# Building a Minibinder Against a RimI-like Acetylase

The target is a ribosomal protein S18 acetylase RimI-like enzyme from Actinomycetes.

Target sequence: MPDPIIRPRQDDDLEPAGAALVDVHSTDGYPVEGVADPVAWLEPDGLISSWIAELDGQIVGHVAISEPQPGDDAVRLWLEQSDDTVDKVAVVGRLFVTKAARRKAIGEKLARAVVTDPLVRGKRLVLDVMDKDQDAIRLYERLGLQKIGTATHTFGEGQTITAHCYVVPEIP

Starting design, a minibinder of 63 residues: MKKKYTSEELGKNPDEFFEKIEEYFEQYLKENGYPEEALDDEEVYSEFYKEHVPPGYFLSLLQ

The two are predicted to dock like this:
């Protein structure tokens, strides 16, 4: 039985990761904004690092860490309830796992990669997740991430969805 | 009330944890009469996990 490989994303991964994102969108509706340009979506402003999951030579998962951006609800909520400053915070996002690979603990293995990434050592990791993305919410709850609040995410022509916001807790 | 696994049962590092949790989930499915397709069911897995794994155990292995 092949083991998944978790590794840093490289430029040659962008097209196949984009294809995997399109597959995830067709089954899950993630992201809610659509996937008009999947490669551009994988390269947001403020990107610090990103990680790929491979199974049998196929990209089956992805996660990214970015600098805080204007309008990040999880960042706002964390700064409101902590003594942290914005420079001590990083945002986890762009997390997806294809349906064919979900049970292989790939979400947990991607979480390990971001939690232990040296580029964000000393930073507090926050994220948000849309209410409809229940598998991701289940993952975050299994990992023991701390819920820090909710926000209303607006998209399209005024559609709204609840965003649930989490922080990776300090380990005593 | 159902028991949580101990740290000795779950392992001391992430790789041991992944091996143990897979084994225990397979046993759970067999003991509770789930079909083989439930191996890929995130909702069933999350229910199993919530019942038997201490919250935050996996993250604690990363420090």
């Amino acid at each position: 039985m092949p083991d998944p490989i978790i590794r840093p994303r490289q430029d040659d991964d962008l097209e196949p990761a984009g294809a995997a994102l399109v597959d995830v969108h067709s089954t899950d509706g993630y992201p809610v904004e659509g996937v008009a340009d999947p490669v551009a979506w994988l390269e947001p402003d403020g990107l610090i690092s990103s990680w790929i999951a491979e199974l049998d030579g196929q990209i089956v998962g992805h996660v990214a860490i970015s600098e805080p951006q204007p309008g990040d609800d999880a960042v706002r909520l964390w700064l409101e309830q902590s003594d942290d400053t914005v420079d001590k915070v990083a945002v986890v996002g762009r997390l997806f796992v294809t349906k064919a690979a979900r049970r292989k603990a790939i979400g947990e293995k991607l979480a390990r990669a971001v939690v232990t990434d040296p580029l964000v050592r000393g930073k507090r990791l926050v994220l948000d997740v849309m209410d409809k993305d229940q598998d991701a919410i289940r993952l975050y709850e299994r990992l023991g991430l701390q819920k820090i609040g909710t926000a209303t995410h607006t998209f399209g022509e005024g559609q709204t969805i609840t965003a649930h916001c989490y922080v990776v807790p300090e380990i005593p | 009330m159902k028991k949580k696994y101990t740290s000795e049962e779950l392992g001391k590092n992430p790789d041991e944890f992944f091996e143990k949790i897979e084994e225990y989930f397979e046993q759970y499915l067999k003991e509770n009469g789930y079909p083989e397709e439930a191996l890929d069911d995130e909702e069933v897995y999350s229910e199993f996990y919530k019942e038997h794994v201490p919250p935050g155990y996996f993250l604690s292995l990363l420090q």

Nothing here has been measured in a lab: the structures are computed, and each effect is judged by how a structure prediction model scores the interface.

## Step 1: S46D

What happens when Ser46, in the binder's helix 3, becomes an aspartate? Measured against the starting design, which is the first working design, S46D scores about level, so the working design stays as it is. Ser46 lies against the target's Arg138 and hydrogen-bonds to its Arg142. Asp46 keeps the first contact and turns the second into a salt bridge, while the binder's Leu62 also reaches the target's Thr116. An acid suits two arginines, but the serine was perhaps already serving them well enough.

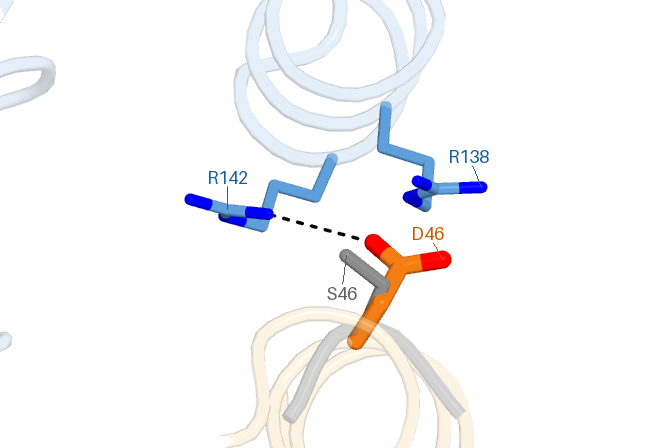
Close-up of S46D with the target's Arg138 and Arg142; the old side chain is gray, the new one orange and the target's residues blue. Only one of the repeated predictions is pictured each time, with dashes for its possible hydrogen bonds; the text counts only contacts that most of the models share.

## Step 2: E43Y

Can an aromatic ring stand in for the acid at position 43 of helix 3? By the model, E43Y is neither more nor less likely to bind, and the working design is unchanged. Glu43 rests against the target's Arg138 and forms a salt bridge with it. Tyr43 gives up the salt bridge but still lies against the same arginine. A large aromatic side chain can cover an arginine without any charge, which may be why the exchange comes out even.

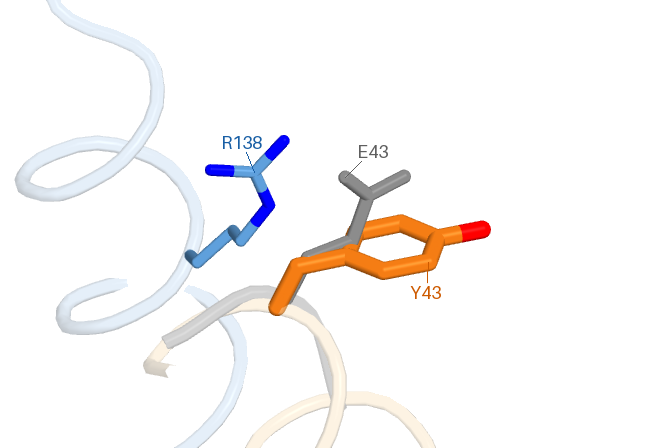
Close-up of E43Y with the target's Arg138.

## Step 3: S7K

Does a positive charge at position 7, in the loop before helix 1, make a difference? Predicted affinity hardly moves with S7K, and the change is not carried forward. Neither Ser7 nor Lys7 has a lasting contact with the target. With nothing nearby to pair with or repel, the added charge probably has little to act on.

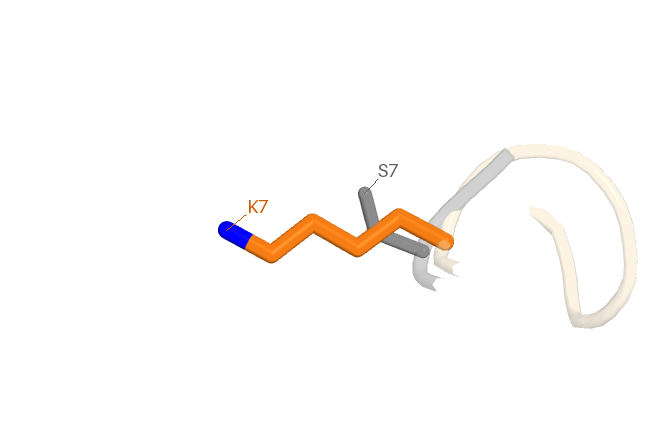
Close-up of S7K, where no target residue is close enough to be drawn.

## Step 4: E22P + Y49N

Two changes arrive together here: a proline at position 22 in helix 1 and an asparagine at position 49 in helix 3. How does the pair fare? It is strongly disfavored by the calculation, and the working design stays. Before the changes, Glu22 only grazes the target's Arg103, whereas Tyr49 lies against its Arg142. Afterwards the model cannot settle on a placement for the binder, so there are no new contacts to read. Asparagine is smaller than tyrosine and has no ring to lay on an arginine, but proline also fits poorly inside a helix, and this step cannot tell the two apart.

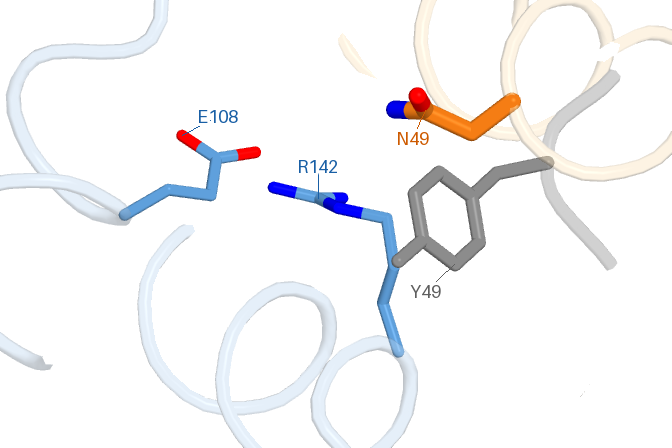
Close-up of Y49N with the target's Glu108 and Arg142.

## Step 5: Y28W

What does a larger aromatic do at position 28, in helix 1? Y28W lands about even with the working design in the prediction, so Tyr28 remains. Neither the tyrosine nor the tryptophan holds a steady contact with the target. The extra size seems to be spent away from the interface.

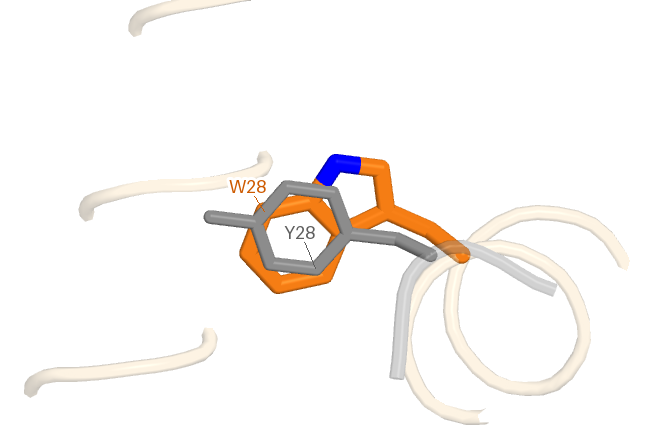
Close-up of Y28W, where no target residue is close enough to be drawn.

## Step 6: D40V

Is the charge at position 40, in helix 2, needed? With D40V the score is about the same, and the working design keeps its aspartate. Asp40 both touches the target's Arg103 and forms a salt bridge with it. Val40 loses the salt bridge but keeps the touch. The model appears to set little store by this particular charge pair, though the contacts do not say why.

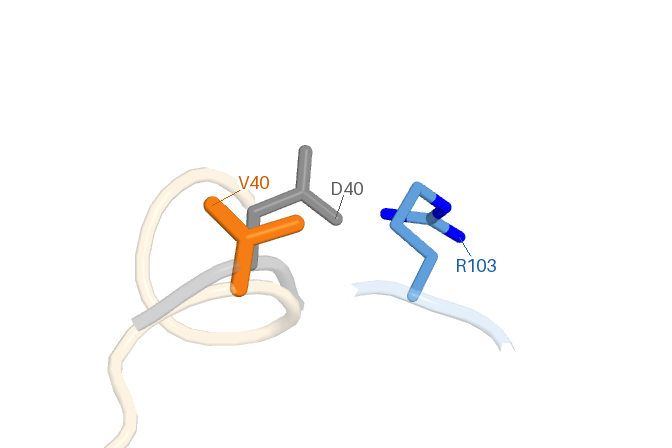
Close-up of D40V with the target's Arg103.

## Step 7: L39F

What if Leu39, also in helix 2, grows into a phenylalanine? The calculation sees no real difference for L39F, and Leu39 stays in the working design. The leucine's link to the target comes from its backbone, which hydrogen-bonds to Arg103. In the variant that bond is gone, and Phe39 only brushes the same arginine. A lost hydrogen bond might be expected to cost something, but the contacts do not explain why it doesn't here.

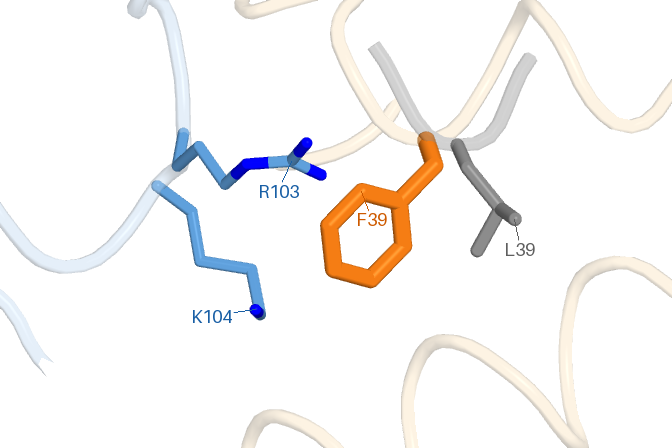
Close-up of L39F with the target's Arg103 and Lys104.

## Step 8: E42I

Can a greasy side chain replace the acid at position 42, in helix 3? E42I scores far below the working design, which therefore keeps Glu42. That glutamate lies against the target's Asp135 and makes a salt bridge with its Arg142. With Ile42, the model finds no placement it trusts. Isoleucine has no charge to offer an arginine, which is the likely reason for the fall.

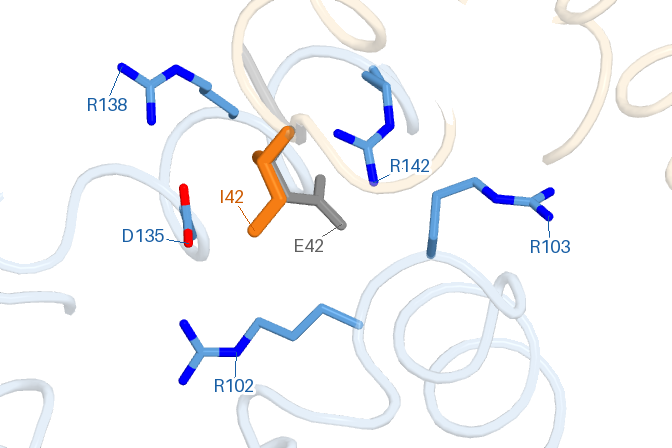
Close-up of E42I, laid onto the earlier design's pose, with the target's Arg102, Arg103, Asp135, Arg138 and Arg142.

## Step 9: F18H + S60L

How does the design respond to a histidine at position 18 in helix 1 together with a leucine at position 60 in helix 4? Predicted affinity falls sharply, and neither change is kept. Phe18 had rested against the target's Ala105, Glu108 and Lys109, while Ser60 scarcely met Ile171. The variant again has no dependable placement. Histidine is more polar than phenylalanine and may suit this contact less, but because the changes came as a pair, the blame cannot be assigned.

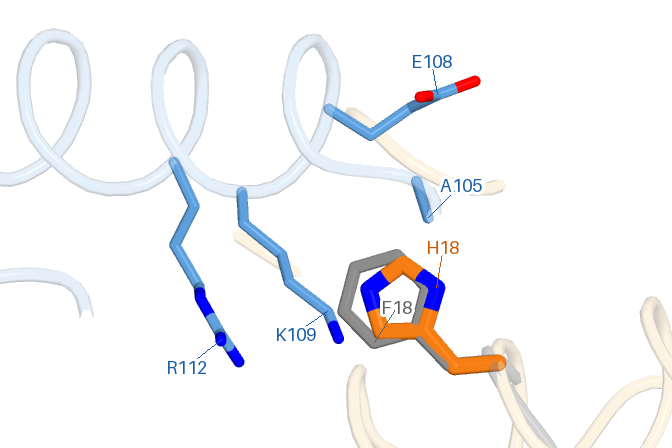
Close-up of F18H, laid onto the earlier design's pose, with the target's Ala105, Glu108, Lys109 and Arg112.

## Step 10: F25L + E42F

Here Phe25 in helix 1 shrinks to leucine while Glu42 in helix 3 becomes phenylalanine. Does the interface hold? The pair comes out far behind in the prediction, and the working design stands. Phe25 had covered the target's Arg103, and Leu25 has no steady contact. Phe42 lies against the target's Arg102 and Asp135, but the salt bridge to Arg142 is gone. The binder also shifts on the target, and its Glu43 loses Arg138 entirely. The missing acid at 42 is a plausible cause, as in E42I, though the loss of the ring at 25 may share in it.

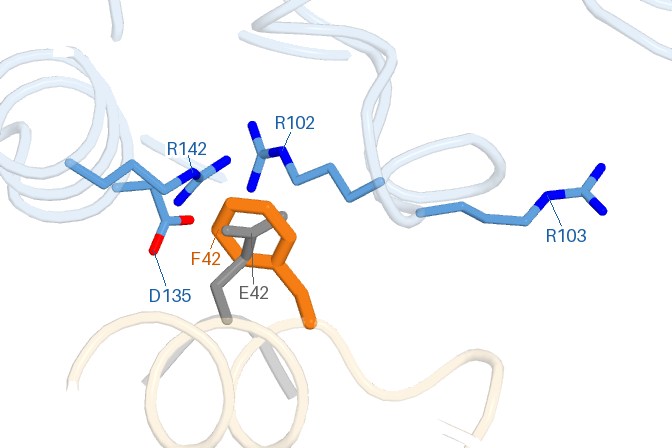
Close-up of E42F with the target's Arg102, Arg103, Asp135 and Arg142.

## Step 11: Y49E

Would an acid at position 49 of helix 3 make better use of the arginine it faces? Y49E is much less likely to bind, by the model, and Tyr49 is retained. The tyrosine lies against the target's Arg142. Glu49 keeps that contact and adds a salt bridge, but it also brings its negative charge close to the target's Glu108. The likely lesson is that the aromatic ring matters here in a way the new charge pair does not make up for.

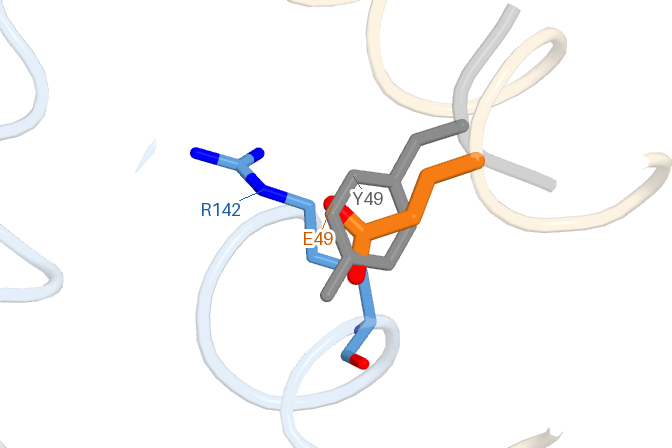
Close-up of Y49E with the target's Arg142.

## Step 12: K3R + E42D

What if the acid at position 42 is kept but shortened, while Lys3 in the first loop becomes arginine? This pair is favored by the calculation, and both changes enter the working design. Asp42 still lies against the target's Asp135, now with the two like charges close together. It keeps the salt bridge with Arg142 and adds one with Arg138. Position 3 has no steady contact before or after. The second salt bridge may account for the gain, but no variant separates the two changes, so the credit stays shared.

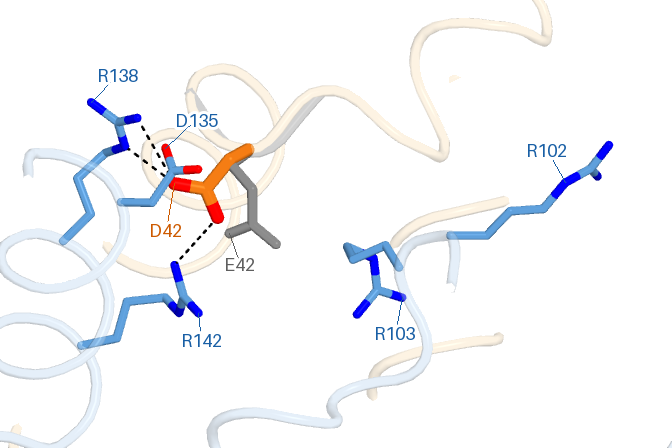
Close-up of E42D with the target's Arg102, Arg103, Asp135, Arg138 and Arg142.

## Step 13: D42S

Does position 42 need a charge, or will a small polar group do? D42S scores far below the working design, which holds on to Asp42. The aspartate's salt bridges with the target's Arg138 and Arg142 both disappear, and Ser42 is left with a hydrogen bond to Asp135. Elsewhere, the binder's Leu59 loses its contact with Ile171. Serine relieves the like charges near Asp135, yet it cannot pair with the arginines, which probably weighs more.

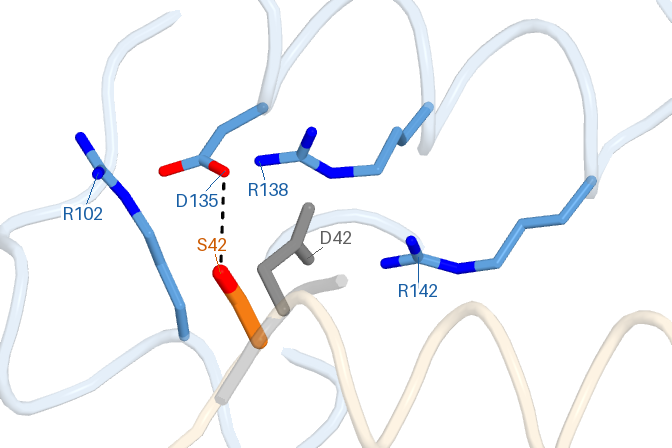
Close-up of D42S with the target's Arg102, Asp135, Arg138 and Arg142.

## Step 14: F18L

What does a smaller greasy side chain do at position 18, in helix 1? Predicted affinity rises with F18L, and Leu18 joins the working design. Phe18 touched the target's Ala105, Glu108 and Lys109, and Leu18 keeps only the last two. Meanwhile, the binder's Glu22 gains a salt bridge with the target's Arg103, and the backbone of Leu39 hydrogen-bonds to that same arginine. Leu59 loses Pro169. The smaller side chain may let its neighbors settle better, since its own contacts do not explain the gain.

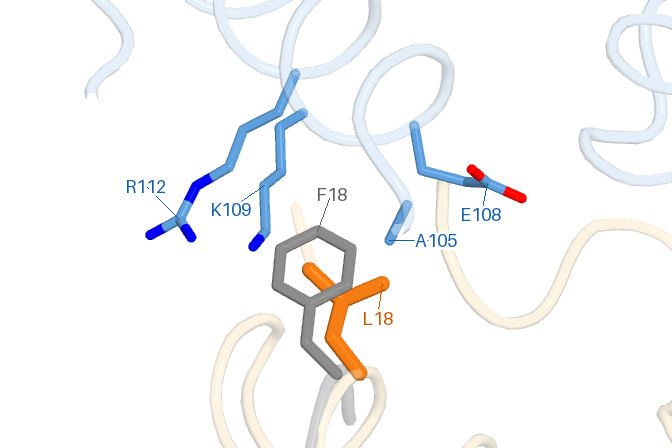
Close-up of F18L with the target's Ala105, Glu108, Lys109 and Arg112.

## Step 15: P54N

Can a loop residue that never meets the target still matter? P54N replaces the proline between helices 3 and 4, and it comes out ahead in the prediction, so Asn54 is carried forward. Neither residue has a steady contact with the target. Nearby, though, Gly56 gains a backbone-to-backbone hydrogen bond with the target's Arg142. Leu18 now reaches Ala105 and Leu62 reaches Thr116, while Leu59 gives up Ile171. The benefit therefore looks indirect, coming through the loop's surroundings.

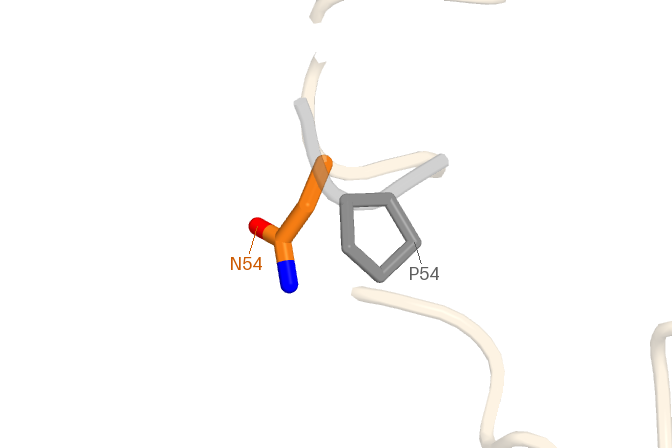
Close-up of P54N, where no target residue is close enough to be drawn.

## Step 16: D42Y

Tyrosine did no harm next door at position 43, so how does it do at 42? D42Y is heavily disfavored by the calculation, and Asp42 remains. Tyr42 still lies against the target's Asp135, but both salt bridges, to Arg138 and Arg142, are lost. The disturbance spreads: Leu18 lets go of Ala105 and Glu108, and Phe25 lets go of Arg103. An uncharged ring seems unable to do the acid's work at this position.

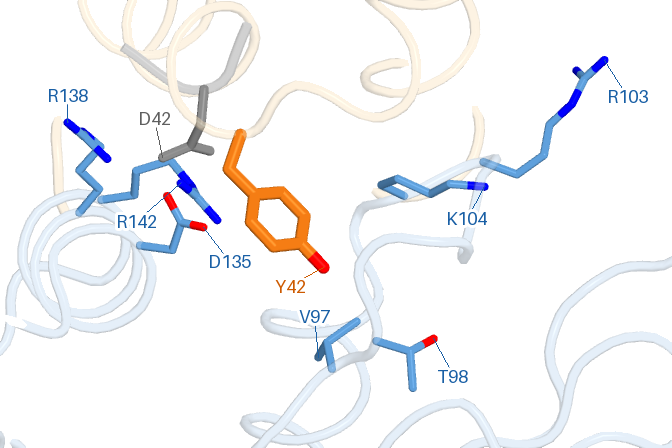
Close-up of D42Y with the target's Val97, Thr98, Arg103, Lys104, Asp135, Arg138 and Arg142.

## Step 17: D42E + F58A

What follows when position 42 returns to glutamate and Phe58, in helix 4, is cut back to alanine? Together the changes score below the working design, by a plain margin, and neither is kept. Glu42 still makes two salt bridges, but with the target's Arg103 and Arg142 instead of Arg138 and Arg142. Phe58 had covered Glu108, Arg112 and Leu143, and Ala58 scarcely meets Leu143 alone. The loss of so much side chain at 58 is a likely contributor, but the longer acid cannot be cleared.

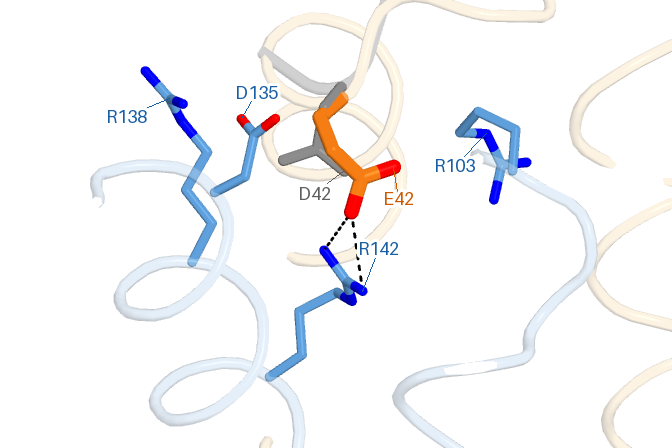
Close-up of D42E with the target's Arg103, Asp135, Arg138 and Arg142.

## Step 18: E43Y

The tyrosine at position 43 returns, this time in a changed working design. Does the new setting alter the answer? E43Y again makes no clear difference to predicted affinity, and Glu43 stays. In this setting the glutamate hardly meets the target's Arg138, while Tyr43 lies against it. The added contact earns nothing visible, and the contacts do not show why.

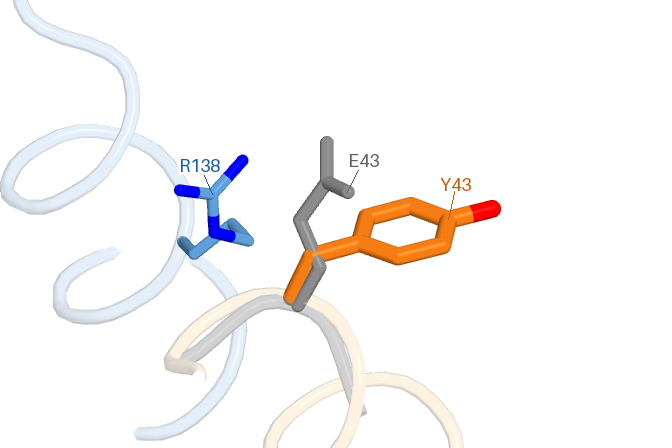
Close-up of E43Y with the target's Arg138.

The best design overall is the working design left by P54N. It carries K3R, F18L, E42D and P54N, and the model ranks it far above the starting design.

Final design: MKRKYTSEELGKNPDEFLEKIEEYFEQYLKENGYPEEALDDDEVYSEFYKEHVNPGYFLSLLQ

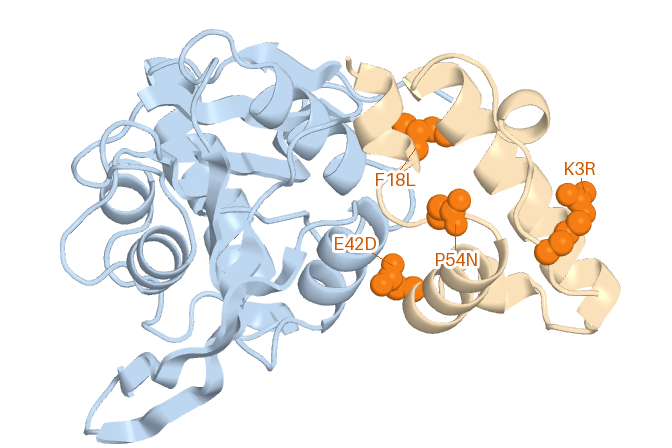
The whole final complex, with the target pale blue, the binder pale orange and the side chains that differ from the start shown as orange spheres.

## What this target wants from a binder

The target offers a patch rich in arginine, and the predictions favor a binder that answers it with well-placed acids and aromatic rings. Position 42 is the clearest case. It needs an acid facing the target's Arg138 and Arg142: isoleucine, serine and tyrosine each fall far on their own, and phenylalanine does so as part of a pair. Aspartate looks better than glutamate, but both comparisons came with a second change.

Position 49 favors tyrosine against Arg142. Glutamate fails there alone, and asparagine fails alongside a proline in helix 1. Phenylalanine at 25, over Arg103, and at 58, over Glu108, Arg112 and Leu143, also seems worth keeping, though each was only tested together with another change. At position 18 the predictions favor leucine over phenylalanine; histidine did badly, but not in isolation.

Other positions are forgiving. Position 43 accepts glutamate or tyrosine, 46 serine or aspartate, 40 aspartate or valine, and 39 leucine or phenylalanine. Asp15, which forms a salt bridge with the target's Arg112, and Leu59 and Leu62, which supply greasy contacts, were never varied, so their importance is open.

What the predictions advise against is removing the acid at 42 or trading the ring at 49 for a charge. They also suggest looking beyond direct contacts, since asparagine at 54 helps without touching the target.